Mutating a minibinder against a Butyrivibrio WXG100 protein

The target was a WXG100 family type VII secretion target from Butyrivibrio.

Target sequence: MAETTGFVGMDVTDVDTQVTLLGTVADNMDELVTSVAGLQAPLEENWKGIEATAATDYLNTLATKMADMSENLRAIASWVTTTKEGYEEVAAQGAQAYGGEA

Starting binder sequence: MSKDEKARKEFMERMKKIEEIIKAQAKTVSSPRKYVKSWAKANGGSDDKQIKKMKKSNEDLAEVVE

Folding the sequences together gives this model.
């Protein structure tokens, strides 16, 4: 008999994998923000005028959106971890108590 | 190739790599988002708003790189 940890609709072993993916993507987004910041100086040195302003605006927008995504991903990962731990605790208590009302 | 042309080519190549990585990350996060949404709905979770916000951030980012 296979025991589940209280998760419904998904494989139970996937929770840790999904949390890790969220953290990895968040880390990658933080790295990308740094990469975009590194493009600012070459842009200013090589381009002038309206084209350079548009490119700078694009880079700033990317950095902002990537930072926002990183923050959102970390918040979700934290929420999932906390919720998973709560369900594991309830399941363990139920299994110890009686497993059924008879 | 002139210094200016080489610098511009390098910038455009770095931009293309960054944009490719952004698109890959946006695709990668789709699975965890759907997983968490299904789990939260099935277990009565109230964090659907945060999941929708993540989806919107992902869509906004994808739009920017197009």

All structures and binding effects here came from computation, and none was measured.

Round 1. A42V, placed in the starting design, left predicted binding about where it was. In the binder's first helix, A42 had only grazed target V8, and the larger valine packed against it. Elsewhere, binder M12 lost contact with target W47. The starting design remained the best so far.

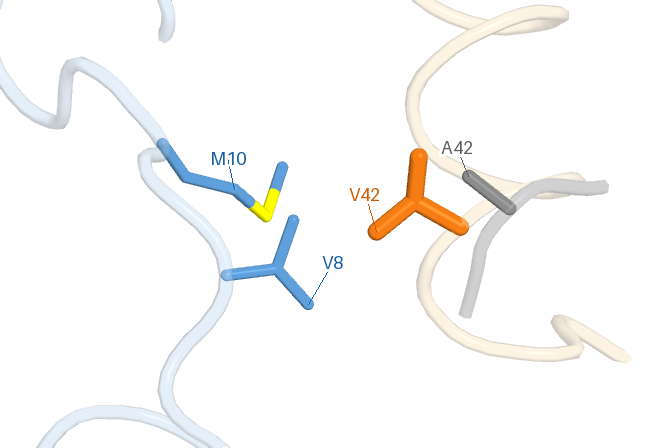
A42V beside target V8 and M10, with the old side chain gray, the new one orange and target residues blue. Dashes in these pictures mark polar contacts in a single prediction; the description keeps to bonds found in a majority of the models.

Round 2. The computed effect of Y35Q and N58K on binding, judged against the best design so far, was neutral. In helix 1, Y35 had lain against target M10, D14, V15 and Q18, of which glutamine kept only Q18. In helix 2, lysine gave up the contact of N58 with target M69. Gains elsewhere, including a hydrogen bond from binder S31 to target Q18, may have compensated. Neither mutation was kept.

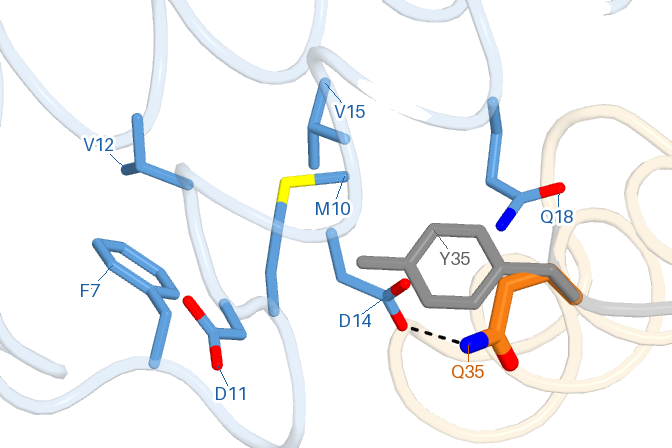
Y35Q with target M10, D14, V15 and Q18.

Round 3. After E19Y and I22V, predicted binding was weaker. In helix 1, E19 had hydrogen-bonded to target Y58, and I22 had packed against target L62 and M66. The variant could not be placed reliably on the target, so its contacts offered no explanation. Losing the carboxylate or shortening the hydrophobic side chain could have been responsible. Both mutations were dropped.

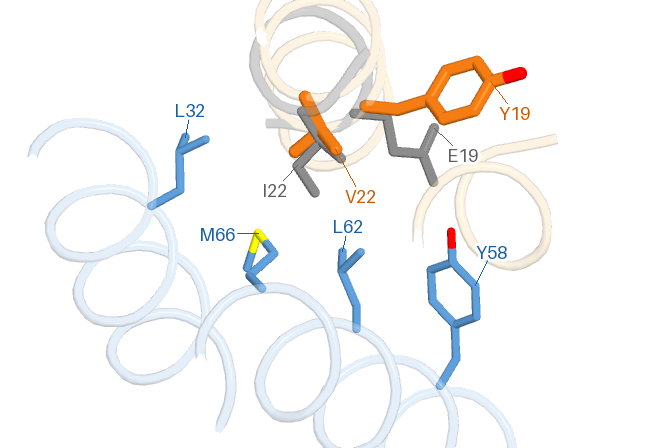
E19Y and I22V with target L32, Y58, L62 and M66.

Round 4. In silico, W39L made no clear difference to affinity. The helix 1 tryptophan had touched target F7, W79, T83 and Y87, while leucine met target F7, M10, W79 and V80. A smaller hydrophobic residue apparently sufficed on this largely nonpolar patch, but the binder retained W39.

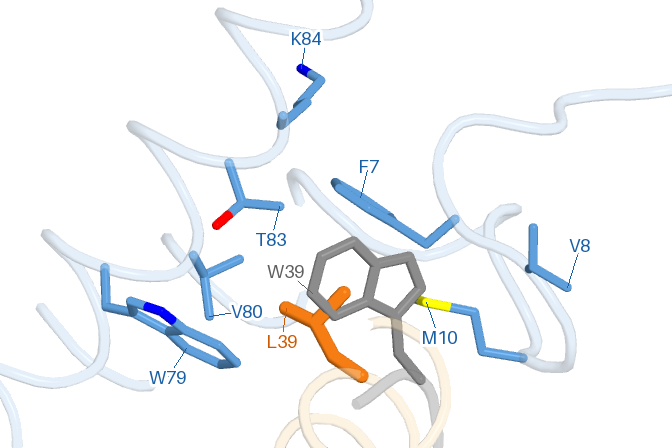
W39L among target F7, M10, W79, V80 and T83.

Round 5. Benchmarked against the best design so far, the variant with R14L and M54D ranked about equally for predicted binding. Leucine preserved the helix 1 arginine's packing against target L39. In helix 2, aspartate kept the methionine's contact with target I76 but exchanged target L73 for the polar N72, which may have made its charge tolerable. Neither was carried forward.

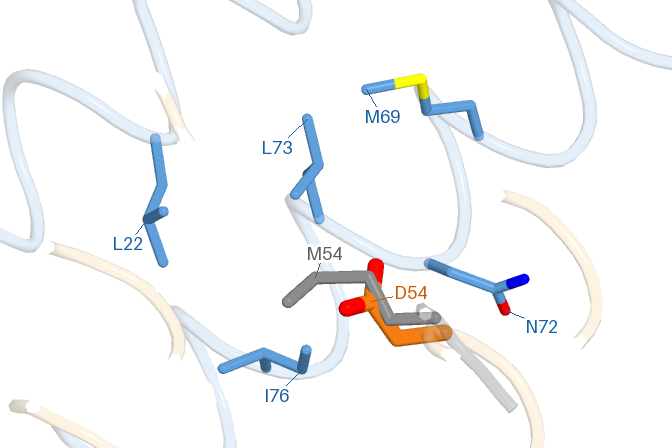
M54D near target N72, L73 and I76.

Round 6. Introduced together, D47G and V64L were a predicted improvement for binding. In the binder's loop, glycine lost the aspartate's hydrogen bond to target W79, and neighbouring binder S46 formed one instead. Near the end of helix 2, leucine met target Y58, T61 and L62, as valine had. A more flexible loop or a fuller hydrophobic fit could have helped, but the two were not separated. Both entered the best design so far.

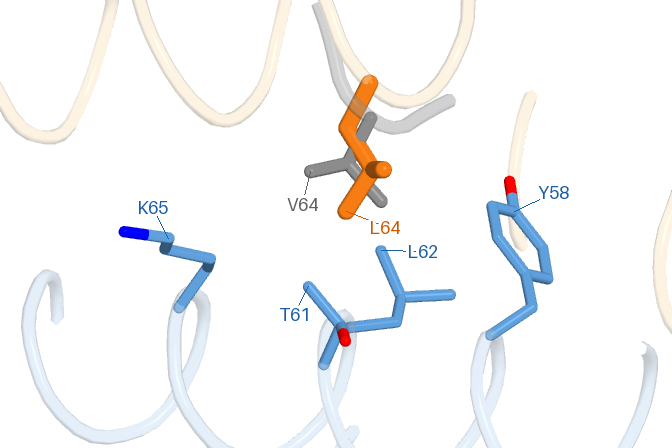
V64L against target Y58, T61, L62 and K65.

Round 7. Y35W and L64I, placed in the best design so far, left modelled binding essentially unchanged. Tryptophan kept the tyrosine's packing with target D14, V15 and Q18, adding a hydrogen bond to D14 and contact with target V80. Isoleucine held on to target Y58 and L62 but traded T61 for K65. The added contacts brought no net gain, and the pair was set aside.

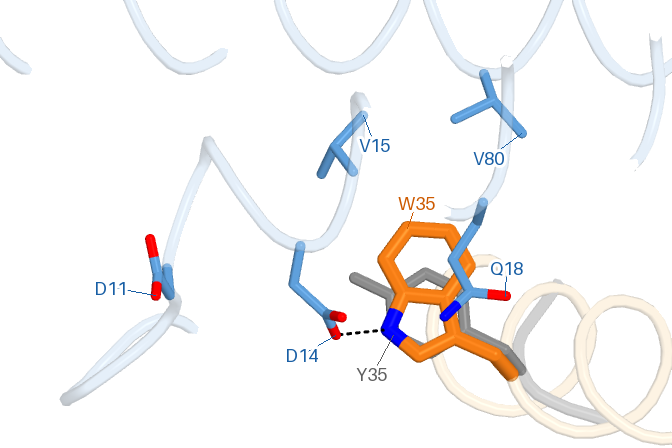
Y35W with target D14, V15, Q18 and V80.

Round 8. The effect of P32L and D60E on predicted binding was an improvement. Leucine touched target Q18, L21 and L22, like the proline before it, and glutamate in helix 2 preserved the salt bridge to target K65. With partners unchanged, one possible reason was that both new residues suit a helix better, especially leucine replacing proline within helix 1. Binder R8 also gained a hydrogen bond to the backbone of target N46, while losing its salt bridge to target E51. Both mutations were kept.

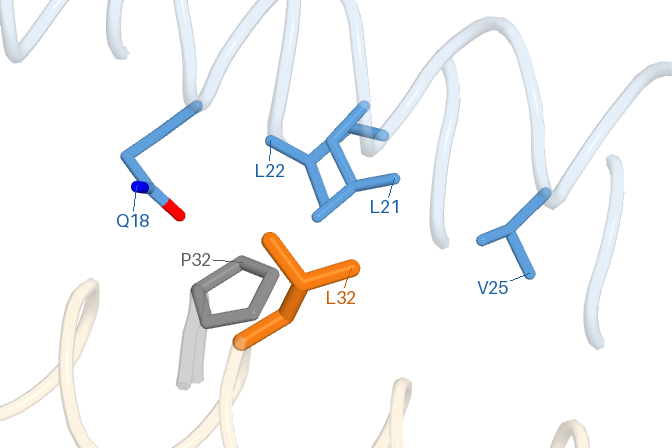
P32L beside target Q18, L21, L22 and V25.

Round 9. After N43D and M54S, computed binding was far weaker. Binder M54 had packed against target L73 and I76, which the short serine only brushed. Position 43, late in helix 1, made only glancing contacts before and after. Hydrogen bonds from binder R8 and Q50 to the target also disappeared. Lost packing at 54 was a plausible cause, since even the aspartate of round 5 had still packed against target I76, but the new charge at 43 could have contributed. Both were discarded.

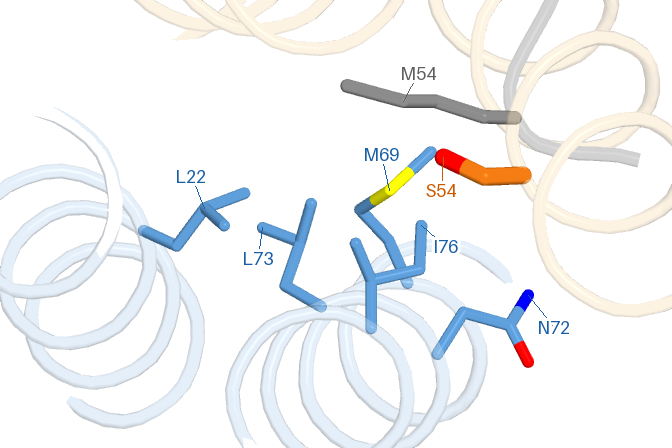
M54S near target M69, N72, L73 and I76.

Round 10. In silico, N43S and L61V did not appreciably alter affinity. Serine, like asparagine, only skimmed target T83. In helix 2, valine retained the leucine's contacts with target K65 and M66, suggesting that a shorter hydrophobic side chain could serve there. The best design so far was unchanged.

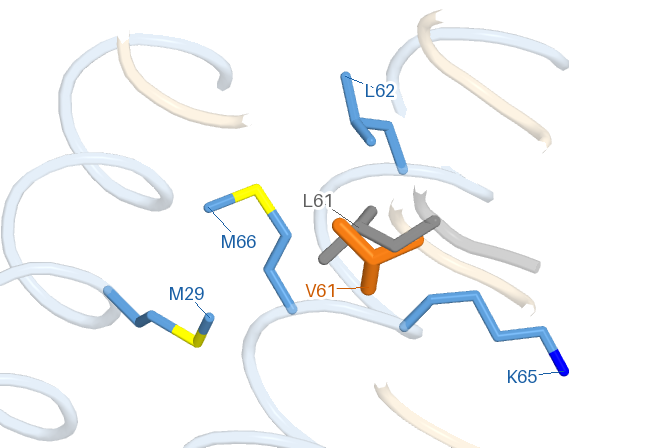
L61V with target M29, L62, K65 and M66.

Round 11. Compared with the best design so far, the variant with R8L and A42V ranked about level for modelled binding. Early in helix 1, leucine stayed against target W47 but could not replace the arginine's hydrogen bond to the backbone of target N46. Valine packed against target F7 and V8, where alanine had scarcely reached the surface. Loss and gain may have cancelled, and neither mutation was retained.

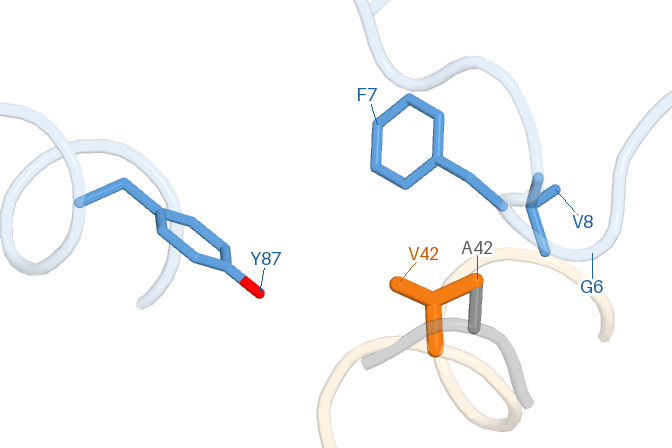
A42V beside target G6, F7, V8 and Y87.

Round 12. Introduced into this binder, A40L and Q50N were a neutral change for predicted binding. In helix 1, leucine met target W79 as alanine had, its extra bulk finding no new partner. In helix 2, asparagine kept contact with target I76, but the hydrogen bond from its backbone to target N72 was lost. Neither was adopted.

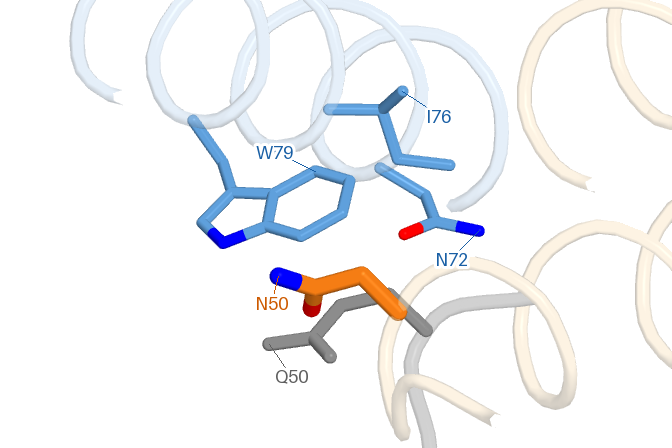
Q50N near target N72, I76 and W79.

Round 13. Y35W, placed alone in the best design so far, shifted predicted binding favorably. Tyrosine had hydrogen-bonded to target D14 and packed against target Q18. Tryptophan did both and also reached target V15 and V80, so its larger ring probably helped by covering nonpolar surface while still donating a hydrogen bond. In round 7, L64I or the different background may have masked this benefit. W35 was carried forward.

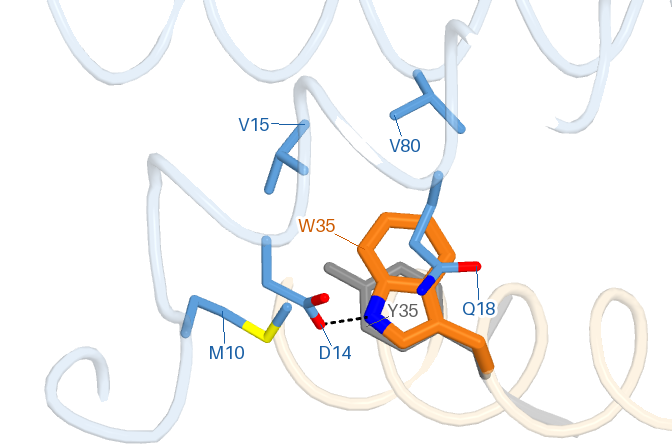
Y35W among target M10, D14, V15, Q18 and V80.

Round 14. The modelled effect of L32V and M54L on binding was neutral. Valine at binder position 32 kept target L21 and L22 but no longer reached V25. Leucine at 54 packed against target L73 and I76 just as methionine had, consistent with an exchange between similarly sized hydrophobic residues. The binder kept L32 and M54.

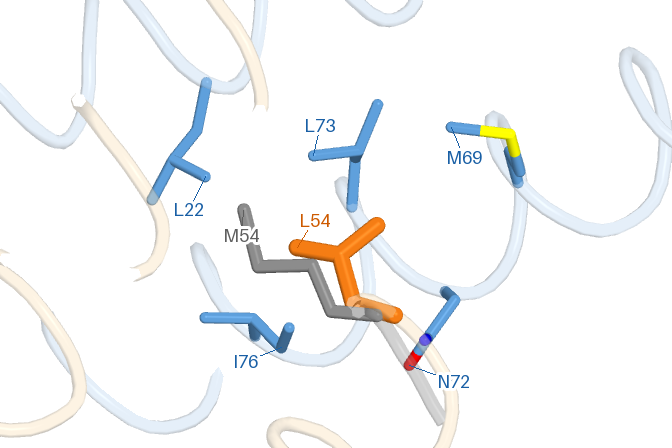
M54L with target L22, M69, L73 and I76.

Round 15. After I22Y and W39K, binding was predicted to be weaker. Binder W39 had by now spanned target M10, V15, W79, V80, T83 and K84, whereas lysine merely grazed target D14 and W79. A charged chain probably suited this patch less well than tryptophan or leucine. Tyrosine at 22 kept target M66 and added M29, but nearby binder E19 lost its hydrogen bond to target Y58, so the bulkier ring may have shared the blame. Both were rejected.

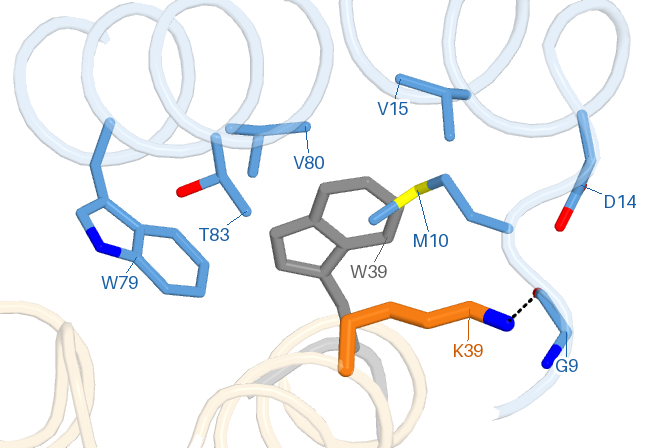
W39K among target M10, D14, V15, W79, V80 and T83.

Round 16. In silico, R14E and M15I left affinity about the same. Glutamate still rested against target L39, suggesting that contact did not depend on charge. Next to it in helix 1, M15 had touched target L39, Y58 and L59, while isoleucine kept only Y58. Binder R8 exchanged its hydrogen bond to target N46 for a salt bridge with target E51. The pair was not kept.

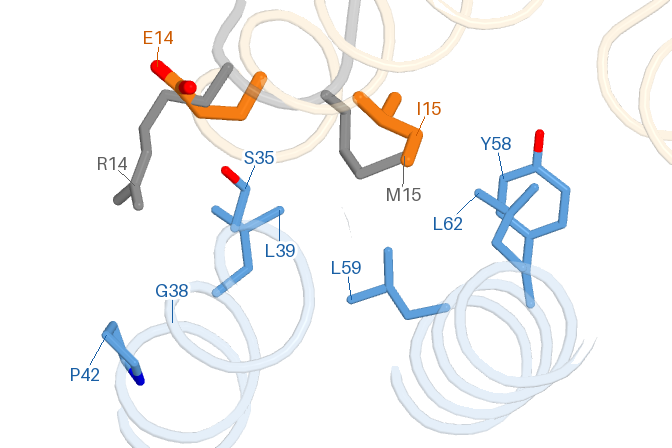
R14E and M15I with target L39, P42, Y58 and L59.

Round 17. Benchmarked against the best design so far, the variant with M15I and S57Q ranked higher for predicted binding. This time isoleucine preserved the methionine's contacts with target L39, Y58 and L59. In helix 2, glutamine kept the serine's packing against target M69 and added hydrogen bonds to target N72 and the backbone of target D68. Its longer polar reach was a likely contributor, although S57Q was never tried alone. Both were carried forward.

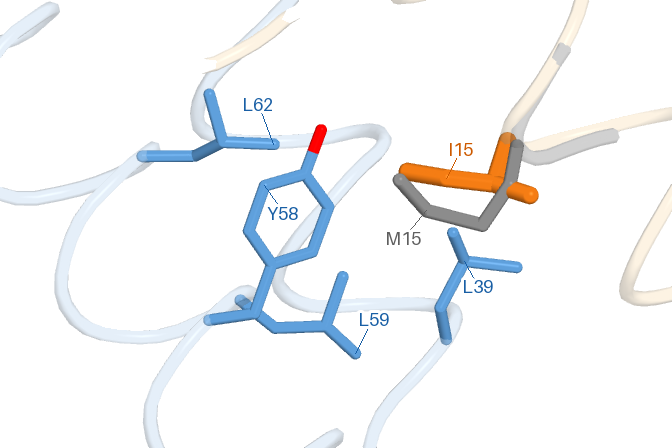
M15I against target L39, Y58, L59 and L62.

Round 18. Introduced together, Q25K and K53R were a neutral change for computed binding. In helix 1, lysine kept the glutamine's hydrogen bond to target N28, while its packing moved from target V25 to N28 and M29. In helix 2, arginine lay against target N72 as lysine had. These long polar side chains seemed able to fill similar roles, and neither mutation was kept.

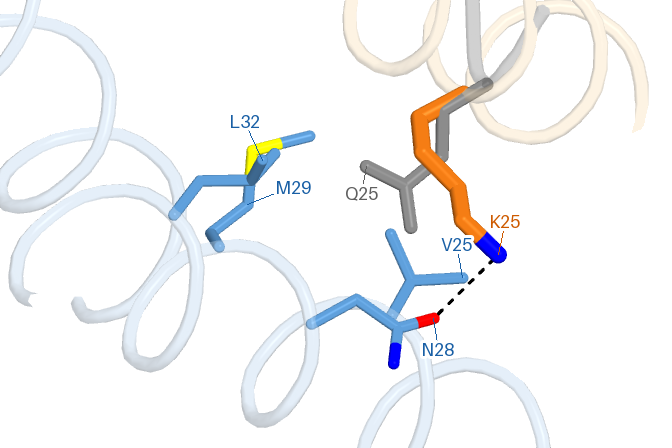
Q25K beside target V25, N28, M29 and L32.

The best design overall came from round 17 and carried M15I, P32L, Y35W, D47G, S57Q, D60E and V64L. It ranked far above the start for predicted binding, and its interface was modelled with confidence.

Final binder sequence: MSKDEKARKEFMERIKKIEEIIKAQAKTVSSLRKWVKSWAKANGGSGDKQIKKMKKQNEELAELVE

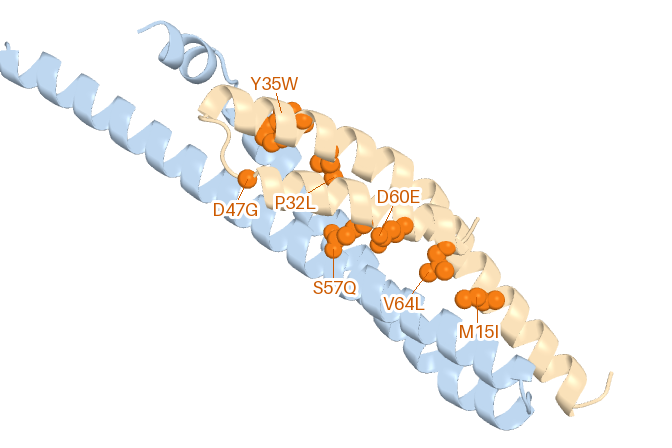
The final complex, with the target pale blue, the binder pale orange and side chains that differ from the start as orange spheres.

The predictions favored a long hydrophobic face shared between the binder's two helices. On helix 1, F11, I15, I18 and I22 covered target L32, L39, W47, Y58, L59 and M66, and leucine or valine at 32 met target L21 and L22. Tryptophan at 35, bridging target D14, V15 and V80, gave the only gain traced to a single mutation. Binder position 39 suited tryptophan or leucine against target W79 and V80. On helix 2, the models favored methionine or leucine at 54 against target L73 and I76, though aspartate was tolerated, along with an aliphatic residue at 61 and leucine at 64.

Around that face, the preferred design had polar side chains long enough to reach partners: binder E19 to target Y58, Q25 to target N28, Q57 to target D68 and N72, and E60 to target K65. It also had glycine at loop position 47. Binder position 14 tolerated varied chemistry, and extra bulk at 40 or 42 brought no evident gain. The predictions argued against serine at 54 with aspartate at 43, lysine at 39 with tyrosine at 22, and tyrosine at 19 with valine at 22, each tested only as a pair.